User: My target is a thioredoxin-like fold protein from Latilactobacillus. What site does my 72-residue minibinder face?

Target: MDISIIKSDQVTTEGGIVIGHPEAPVTFVEFLNLACPYCRKWFLKSEEQLTKAVEAGQVRRIIKPYNKDKDDLLIGNLAHTYLPFDQPAIALNAIHFLYTHQKTWRPDLSDSEFDKYMQANLKLSPLDNTVQLAAIVDEAQAANIKFVPTIIAGEHIFDESITPEELDMILQAQ

Starting binder: SKKALRKKFRARLYYLQDQLEALYKKEKNPKIKLFIDKTLSSVIDFEWEITSDEEAIKFYKKNLKIIDKLKQ

Modelled complex:
């Protein structure tokens, strides 16, 4: 990923799904799409390290579901409408479930089949969160963030290719 | 069609991904862990790059051998 074009000063801590203590010394802003296989790779690979860091009060995660105008990701844009931004624990559980089972729902479900899938497995229905989702798109575009996943952690900008050792170095930065 | 080829080989590609994810999680050696990570990325990409049955079968068998070697 070419990070030289990203305008990290346009990335904010406003919006998104916020996990962890607001005064944590490290903030991760994570632009993700629920249908993206590389976003799934990032989310699941980093889960143990980030969960420990959140529980230790070291990191605050701000997950920003990023609607993308790509055919492969359109069902991910639909999935984002089910996420309750104001209920982070429920939202995080839904994100974890959808990434874990991405191979089941992503390839071929119609919108109506996906709705039944969400109701059956998570008891979630579409929410009126279009303003929140549109704000994330506007922010990502202003920051010139073109790809998912993109993670901003202070001066560090990275994607799913980050190693566990590199991630630990960022999490330990003070 | 590319859509038909993706559907035909999806189960095999998902099997490769599941095996590589499990190996990644267990691996302690940083160089081997990085190799598994890059192999997983190539399998993710391949679903969208399939152009023939023969290509997909060859790719599948190659990655099965890689997985078997990593399990030794």
């Amino acid at each position: 990923m070419d990070i030289s074009i990203i305008k990290s000063d346009q990335v904010t801590t406003e919006g998104g799904i916020v996990i962890g203590h607001p005064e944590a010394p490290v903030t991760f802003v994570e632009f993700l799409n629920l249908a993206c296989p590389y976003c799934r790779k990032w989310f699941l690979k980093s889960e143990e390290q980030l969960t420990k860091a959140v529980e230790a009060g070291q990191v605050r995660r701000i997950i920003k579901p990023y609607n993308k105008d790509k055919d492969d990701l359109l069902i991910g844009n639909l999935a984002h409408t089910y996420l309750p931004f104001d209920q982070p624990a429920i939202a995080l559980n839904a994100i974890h479930f959808l990434y874990t089972h991405q191979k089941t729902w992503r390839p071929d479900l119609s919108d109506s089949e996906f709705d039944k899938y969400m109701q059956a497995n998570l008891k979630l229905s579409p929410l009126d969160n279009t303003v929140q989702l549109a704000a994330i798109v506007d922010e990502a575009q202003a920051a010139n963030i073109k790809f998912v996943p993109t993670i901003i952690a202070g001066e560090h900008i990275f994607d799913e290719s980050i190693t566990p050792e590199e991630l630990d170095m960022i999490l330990q930065a003070q | 069609s590319k859509k038909a080829l993706r559907k035909k080989f999806r189960a095999r590609l998902y099997y490769l991904q599941d095996q590589l994810e499990a190996l990644y999680k267990k691996e302690k050696n940083p160089k081997i862990k990085l190799f598994i990570d890059k192999t997983l990325s190539s399998v993710i990409d391949f679903e969208w790059e399939i152009t023939s049955d023969e290509e997909a079968i060859k790719f599948y068998k190659k990655n099965l051998k890689i997985i078997d070697k990593l399990k030794q």

Model: A mostly helical surface, where target Pro37 and Tyr38 lie among basic Arg40, Lys41, Lys45, Lys103 and Arg106 and acidic Asp72 and Asp108. All structures and binding outcomes here are computed, not measured.

User: Will the target be bound less tightly after Y14W, E21Y, D37E and W48Y?

Model: Yes, far less tightly, the predictions say. In binder helix 1, Tyr21 trades a salt bridge to target Arg40 for packing, and binder Arg10 loses its bridge to target Asp108. Lost charge pairing may matter, but no replacement is isolated.

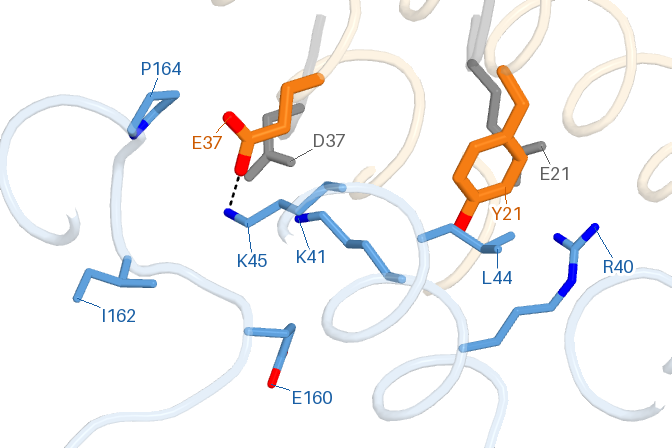
D37E and E21Y near target Arg40, Lys41 and Lys45, with old side chains gray, new ones orange and target residues blue. Throughout, dashed lines are the polar contacts of just the one model drawn; the discussion ignores those that don't recur across predictions.

User: Is binding lower or higher after Y14V and D37M?

Model: Much lower, as modelled, and the mutant cannot be placed reliably. Methionine in binder helix 2 cannot reproduce Asp37's salt bridges to target Lys41 and Lys45, which may contribute.

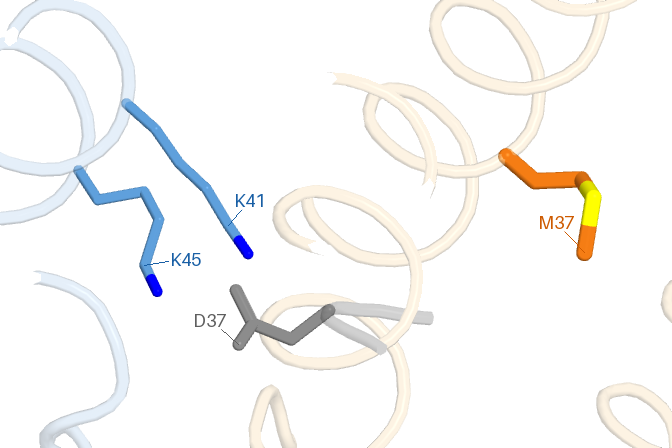
D37M laid onto the earlier pose, beside target Lys41 and Lys45.

User: Is the P30S, D37E, L40A, D45G mutant worth synthesizing for tighter binding?

Model: No, it is predicted to bind far worse. Its pose is uncertain, but it removes binder side chains that rest against target Lys41 (Leu40) and hydrogen-bond to target Tyr38 (Asp45).

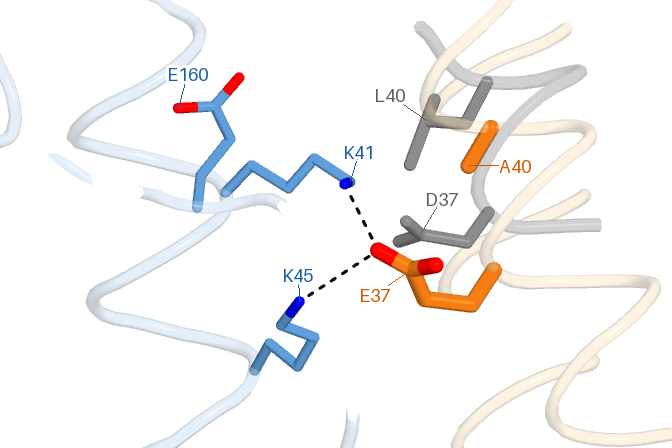
D37E and L40A near target Lys41 and Lys45.

User: Will the target be bound less tightly after W48E and D68A?

Model: No, more tightly in the prediction, making this the best design so far. Binder Glu48 gives up tryptophan's packing and sits near like-charged target Asp72, but binder Arg6 gains a salt bridge to that aspartate, perhaps compensating. Binder position 68 makes no lasting contact either way.

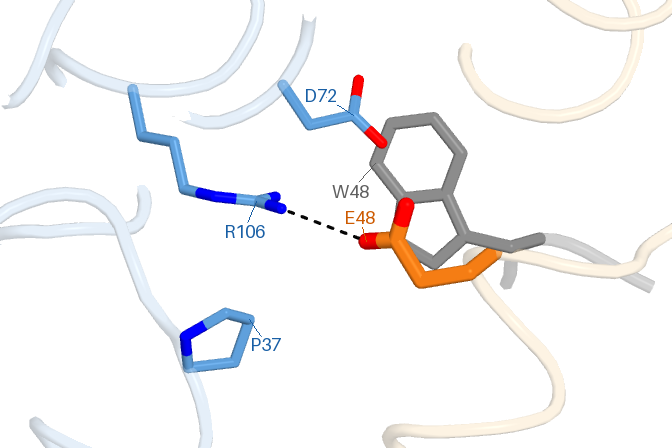
W48E near target Pro37, Asp72 and Arg106.

User: Building on that, is binding lower or higher after Q17E, P30K, T39R and S41N?

Model: Lower, as computed. Binder Glu17 adds a salt bridge to target Lys103, and binder Asn41 a hydrogen bond to target Glu160, so the contacts don't explain the decline.

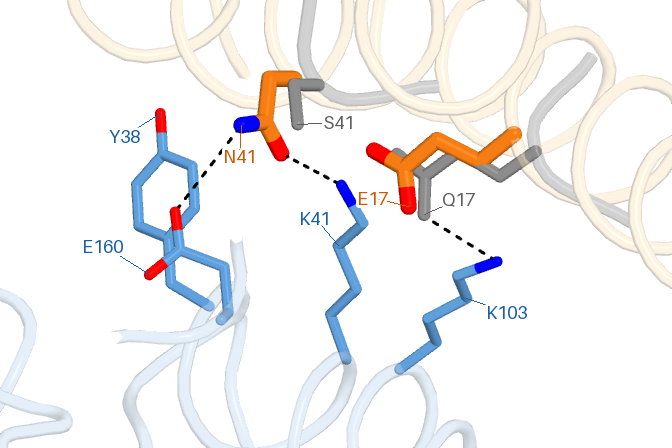
S41N and Q17E near target Tyr38, Lys103 and Glu160.

User: Is the R10H, S41G mutant worth synthesizing?

Model: Yes, likely: predicted binding improves, and it becomes the best design so far. Binder His10 hydrogen-bonds to target Lys103's backbone, while binder Lys3 takes over the bridge to target Asp108. Binder Tyr14 gains contacts with target Arg40 and Gln102, though binder Gly41 forgoes a hydrogen bond to target Lys41.

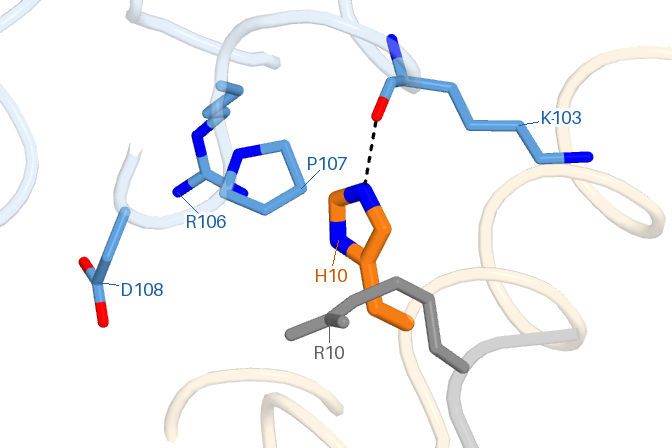
R10H near target Lys103, Pro107 and Asp108.

User: Will the target be bound less tightly after H10R and Y24F?

Model: Yes, far less tightly in the model. Binder Arg10 reclaims target Asp108, and the recent gains of binder Lys3 and Tyr14 vanish, possibly explaining the drop. Binder Phe24 still lies against target Lys45.

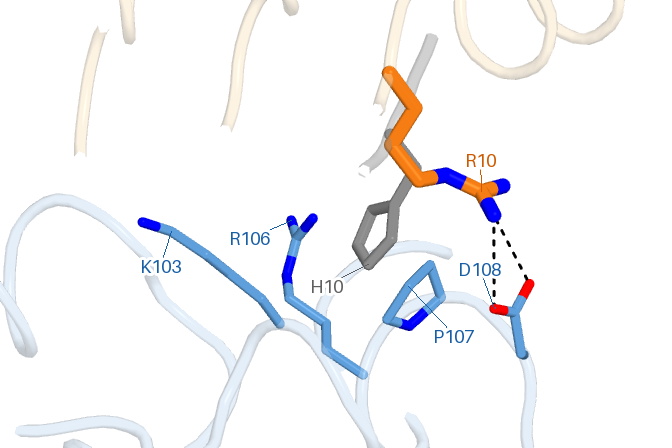
H10R near target Lys103, Pro107 and Asp108.

User: Is binding lower or higher after I44L and E47L?

Model: Much lower, by prediction. Binder Leu44 keeps isoleucine's partners, but uncharged Leu47 loses the salt bridge to target Arg106. Binder Glu48 picks up that bridge, while binder His10 loses its contacts.

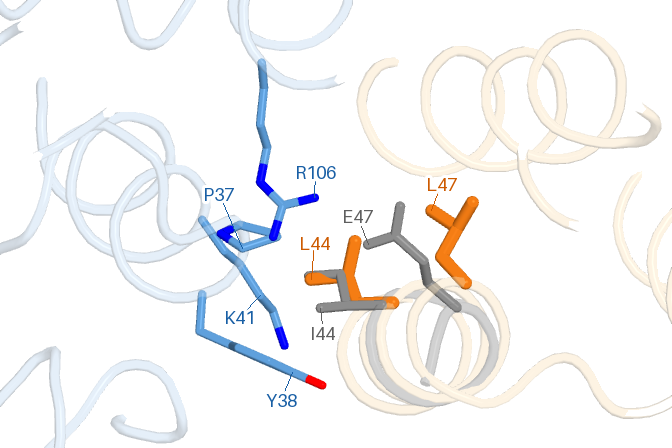
I44L and E47L near target Pro37, Tyr38 and Arg106.

User: Is the Q17D, I36T, G41S, E48W mutant worth making?

Model: No, it is expected to bind far worse. Binder Asp17 pairs with target Lys103 and binder Trp48 nestles against target Pro37 and Leu73, but the pose shifts and binder Lys3 and Tyr14 lose contacts.

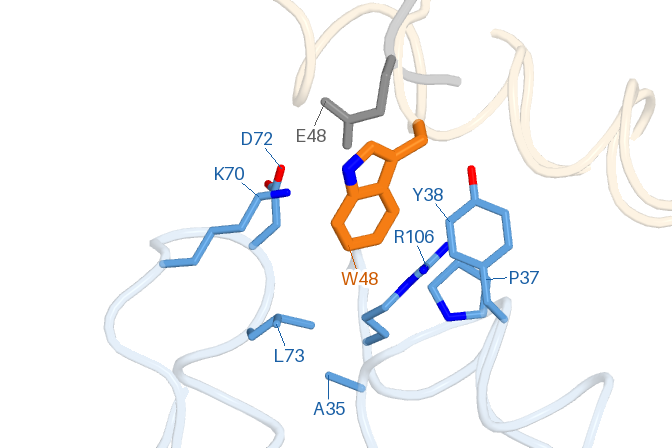
E48W near target Pro37, Lys70, Asp72 and Leu73.

User: Will the target be bound less tightly after Y24L and I44Y?

Model: Yes, predicted binding is far weaker, with no dependable pose. Binder Ile44 fits against target Pro37, Tyr38 and Lys41, where tyrosine may be too bulky, though Y24L could also contribute.

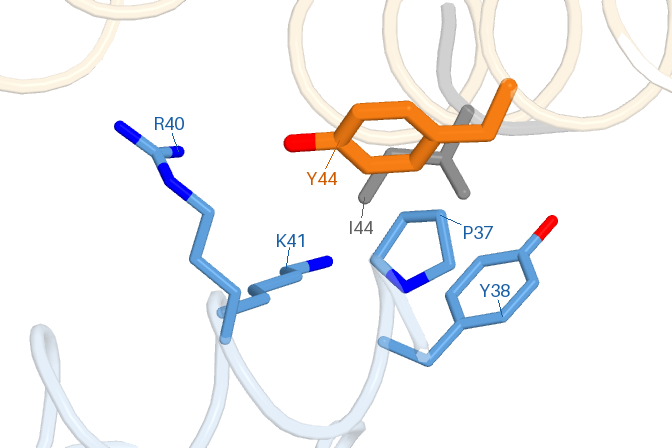
I44Y near target Pro37, Tyr38 and Lys41.

User: Is binding lower or higher after H10P, Y14S, D37Q and E48Y?

Model: Much lower in the model, which leaves the placement unclear. In the binder, proline probably disrupts helix 1, serine lacks Tyr14's packing ring, and glutamine lacks Asp37's charge.

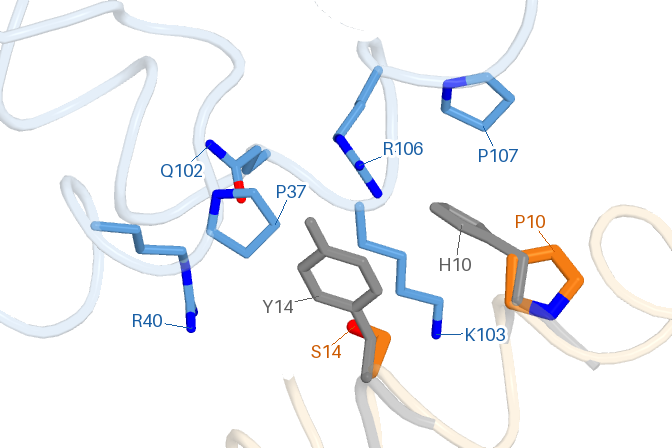
Y14S and H10P laid onto the earlier pose, near target Gln102, Lys103 and Pro107.

User: Is the H10R, I44F mutant worth synthesizing?

Model: No, computed binding is far worse. Binder Phe44 touches the same residues as isoleucine, but with Arg10 back, binder Lys3 again loses target Asp108, and binder Tyr14 loses target Arg40 and Gln102.

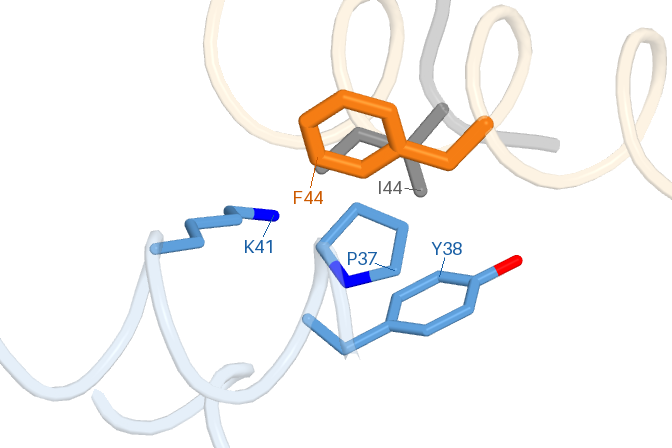
I44F near target Pro37, Tyr38 and Lys41.

User: Will the target be bound less tightly after R6L and E47D?

Model: Yes, far less tightly, as modelled. Their respective salt bridges to target Asp72 and Arg106 disappear. Leucine has no charge, and aspartate is presumably too short to reach.

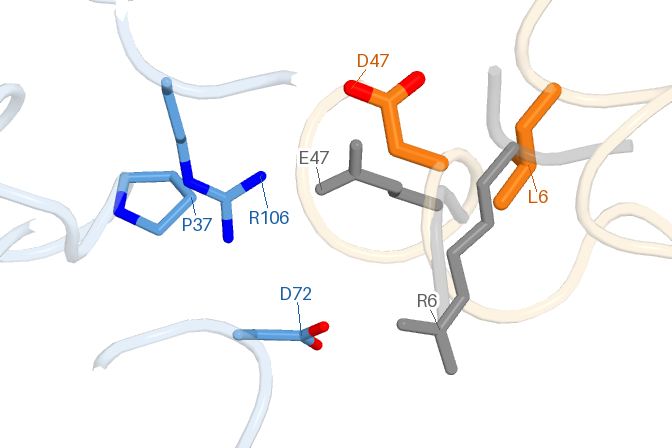
E47D and R6L near target Asp72 and Arg106.

User: Is binding lower or higher after D18W and P30R?

Model: Much lower by prediction, and no trustworthy pose emerges. Tryptophan cannot replace binder Asp18's salt bridge to target Arg40, a plausible cause, since binder Pro30 only grazes target Glu165.

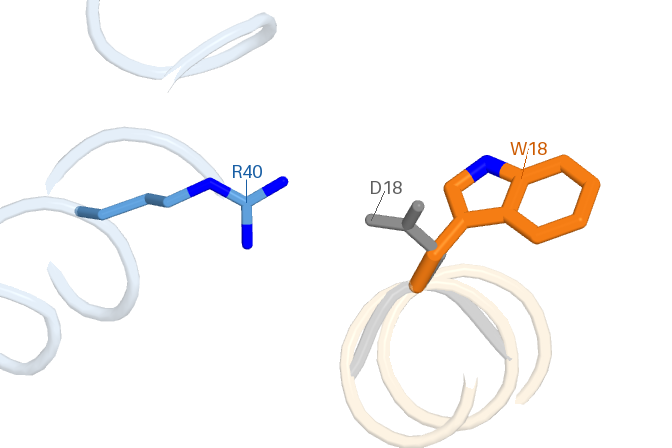
D18W laid onto the earlier pose, beside target Arg40.

User: Is the Y14F, L40V mutant worth making?

Model: No, it is predicted to bind far worse. Lacking a hydroxyl, binder Phe14 loses the hydrogen bond to target Gln102 and touches only target Lys103. Binder Val40 still meets target Lys41, but binder Glu47's salt bridge also goes.

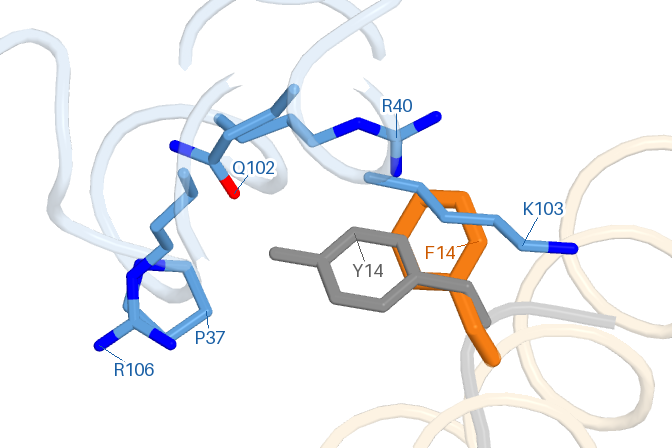
Y14F near target Arg40, Gln102 and Lys103.

User: Will the target be bound less tightly after R6G and P30I?

Model: Yes, far less tightly, as computed. Binder Gly6 loses the bridge to target Asp72 and may loosen helix 1. Binder Ile30's packing against target Glu165 apparently cannot compensate.

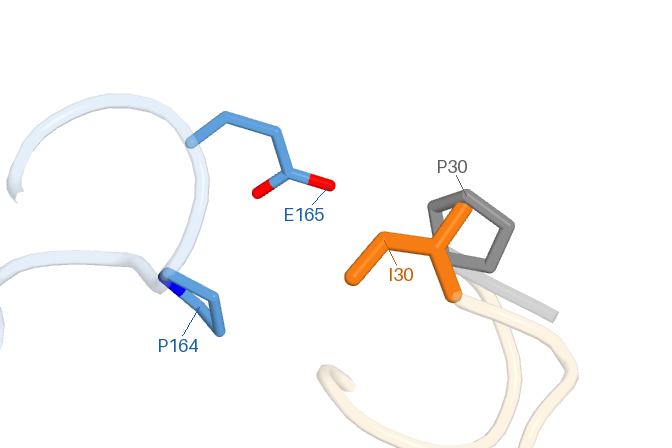
P30I near target Pro164 and Glu165.

User: Is binding lower or higher after H10R, Q17M, E48Y and D53S?

Model: Higher, the predictions say, so these replacements are kept. Binder Tyr48 removes a like-charge pairing with target Asp72, hydrogen-bonds to target Asp72 and Arg106, and rests on target Pro37. That may drive the gain, though it is not isolated. Binder Arg10 keeps only target Pro107, yet this time binder Tyr14 holds its contacts and adds a hydrogen bond to target Arg106. Binder Met17 and Ser53 make little or no contact.

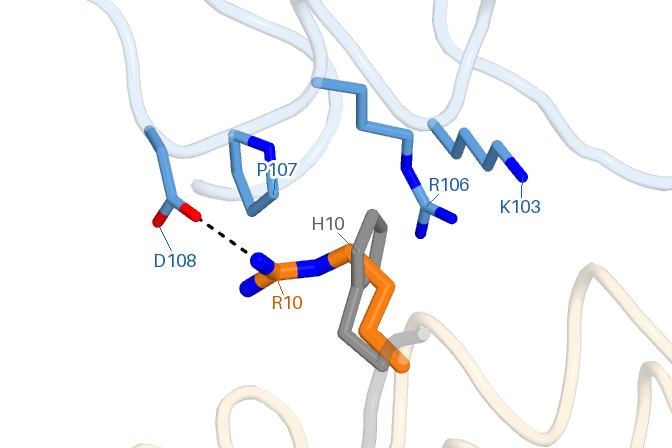
H10R near target Lys103, Arg106 and Pro107.

User: Which design is best overall?

Model: That last mutant, with a confidently modelled interface and far better predicted binding than the start. It carries Q17M, S41G, W48Y, D53S and D68A.

Final binder: SKKALRKKFRARLYYLMDQLEALYKKEKNPKIKLFIDKTLGSVIDFEYEITSSEEAIKFYKKNLKIIAKLKQ

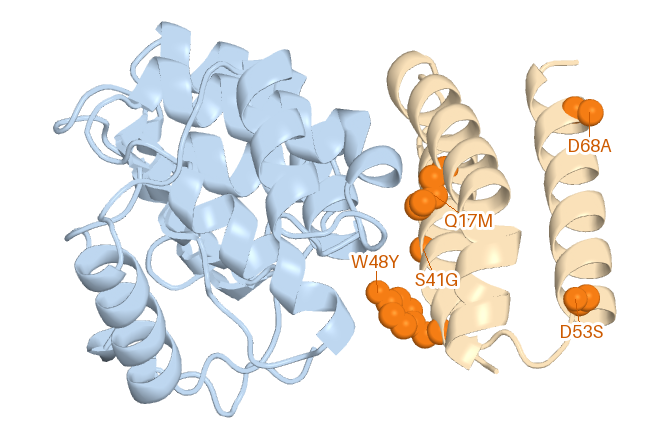
The final complex, target pale blue and binder pale orange, with side chains that differ from the start as orange spheres.

User: What does this target want from a binder?

Model: The predictions favor acids facing its basic residues: binder Asp18 and Glu21 for target Arg40, binder Asp37 for target Lys41 and Lys45, and binder Glu47 for target Arg106. Binder Arg6 supplies the opposite charge for target Asp72.

They also favor binder Leu40 and Ile44 for hydrophobic packing, and tyrosines at binder positions 14 and 48, whose rings can pack while their hydroxyls hydrogen-bond. Binder position 10 seems to depend on context, since arginine returns in both better and worse mutants.

Avoid removing those charges, shortening binder Glu47, replacing binder Tyr14 or putting aromatics at binder position 44. Because every mutant combines replacements, these preferences remain inferences.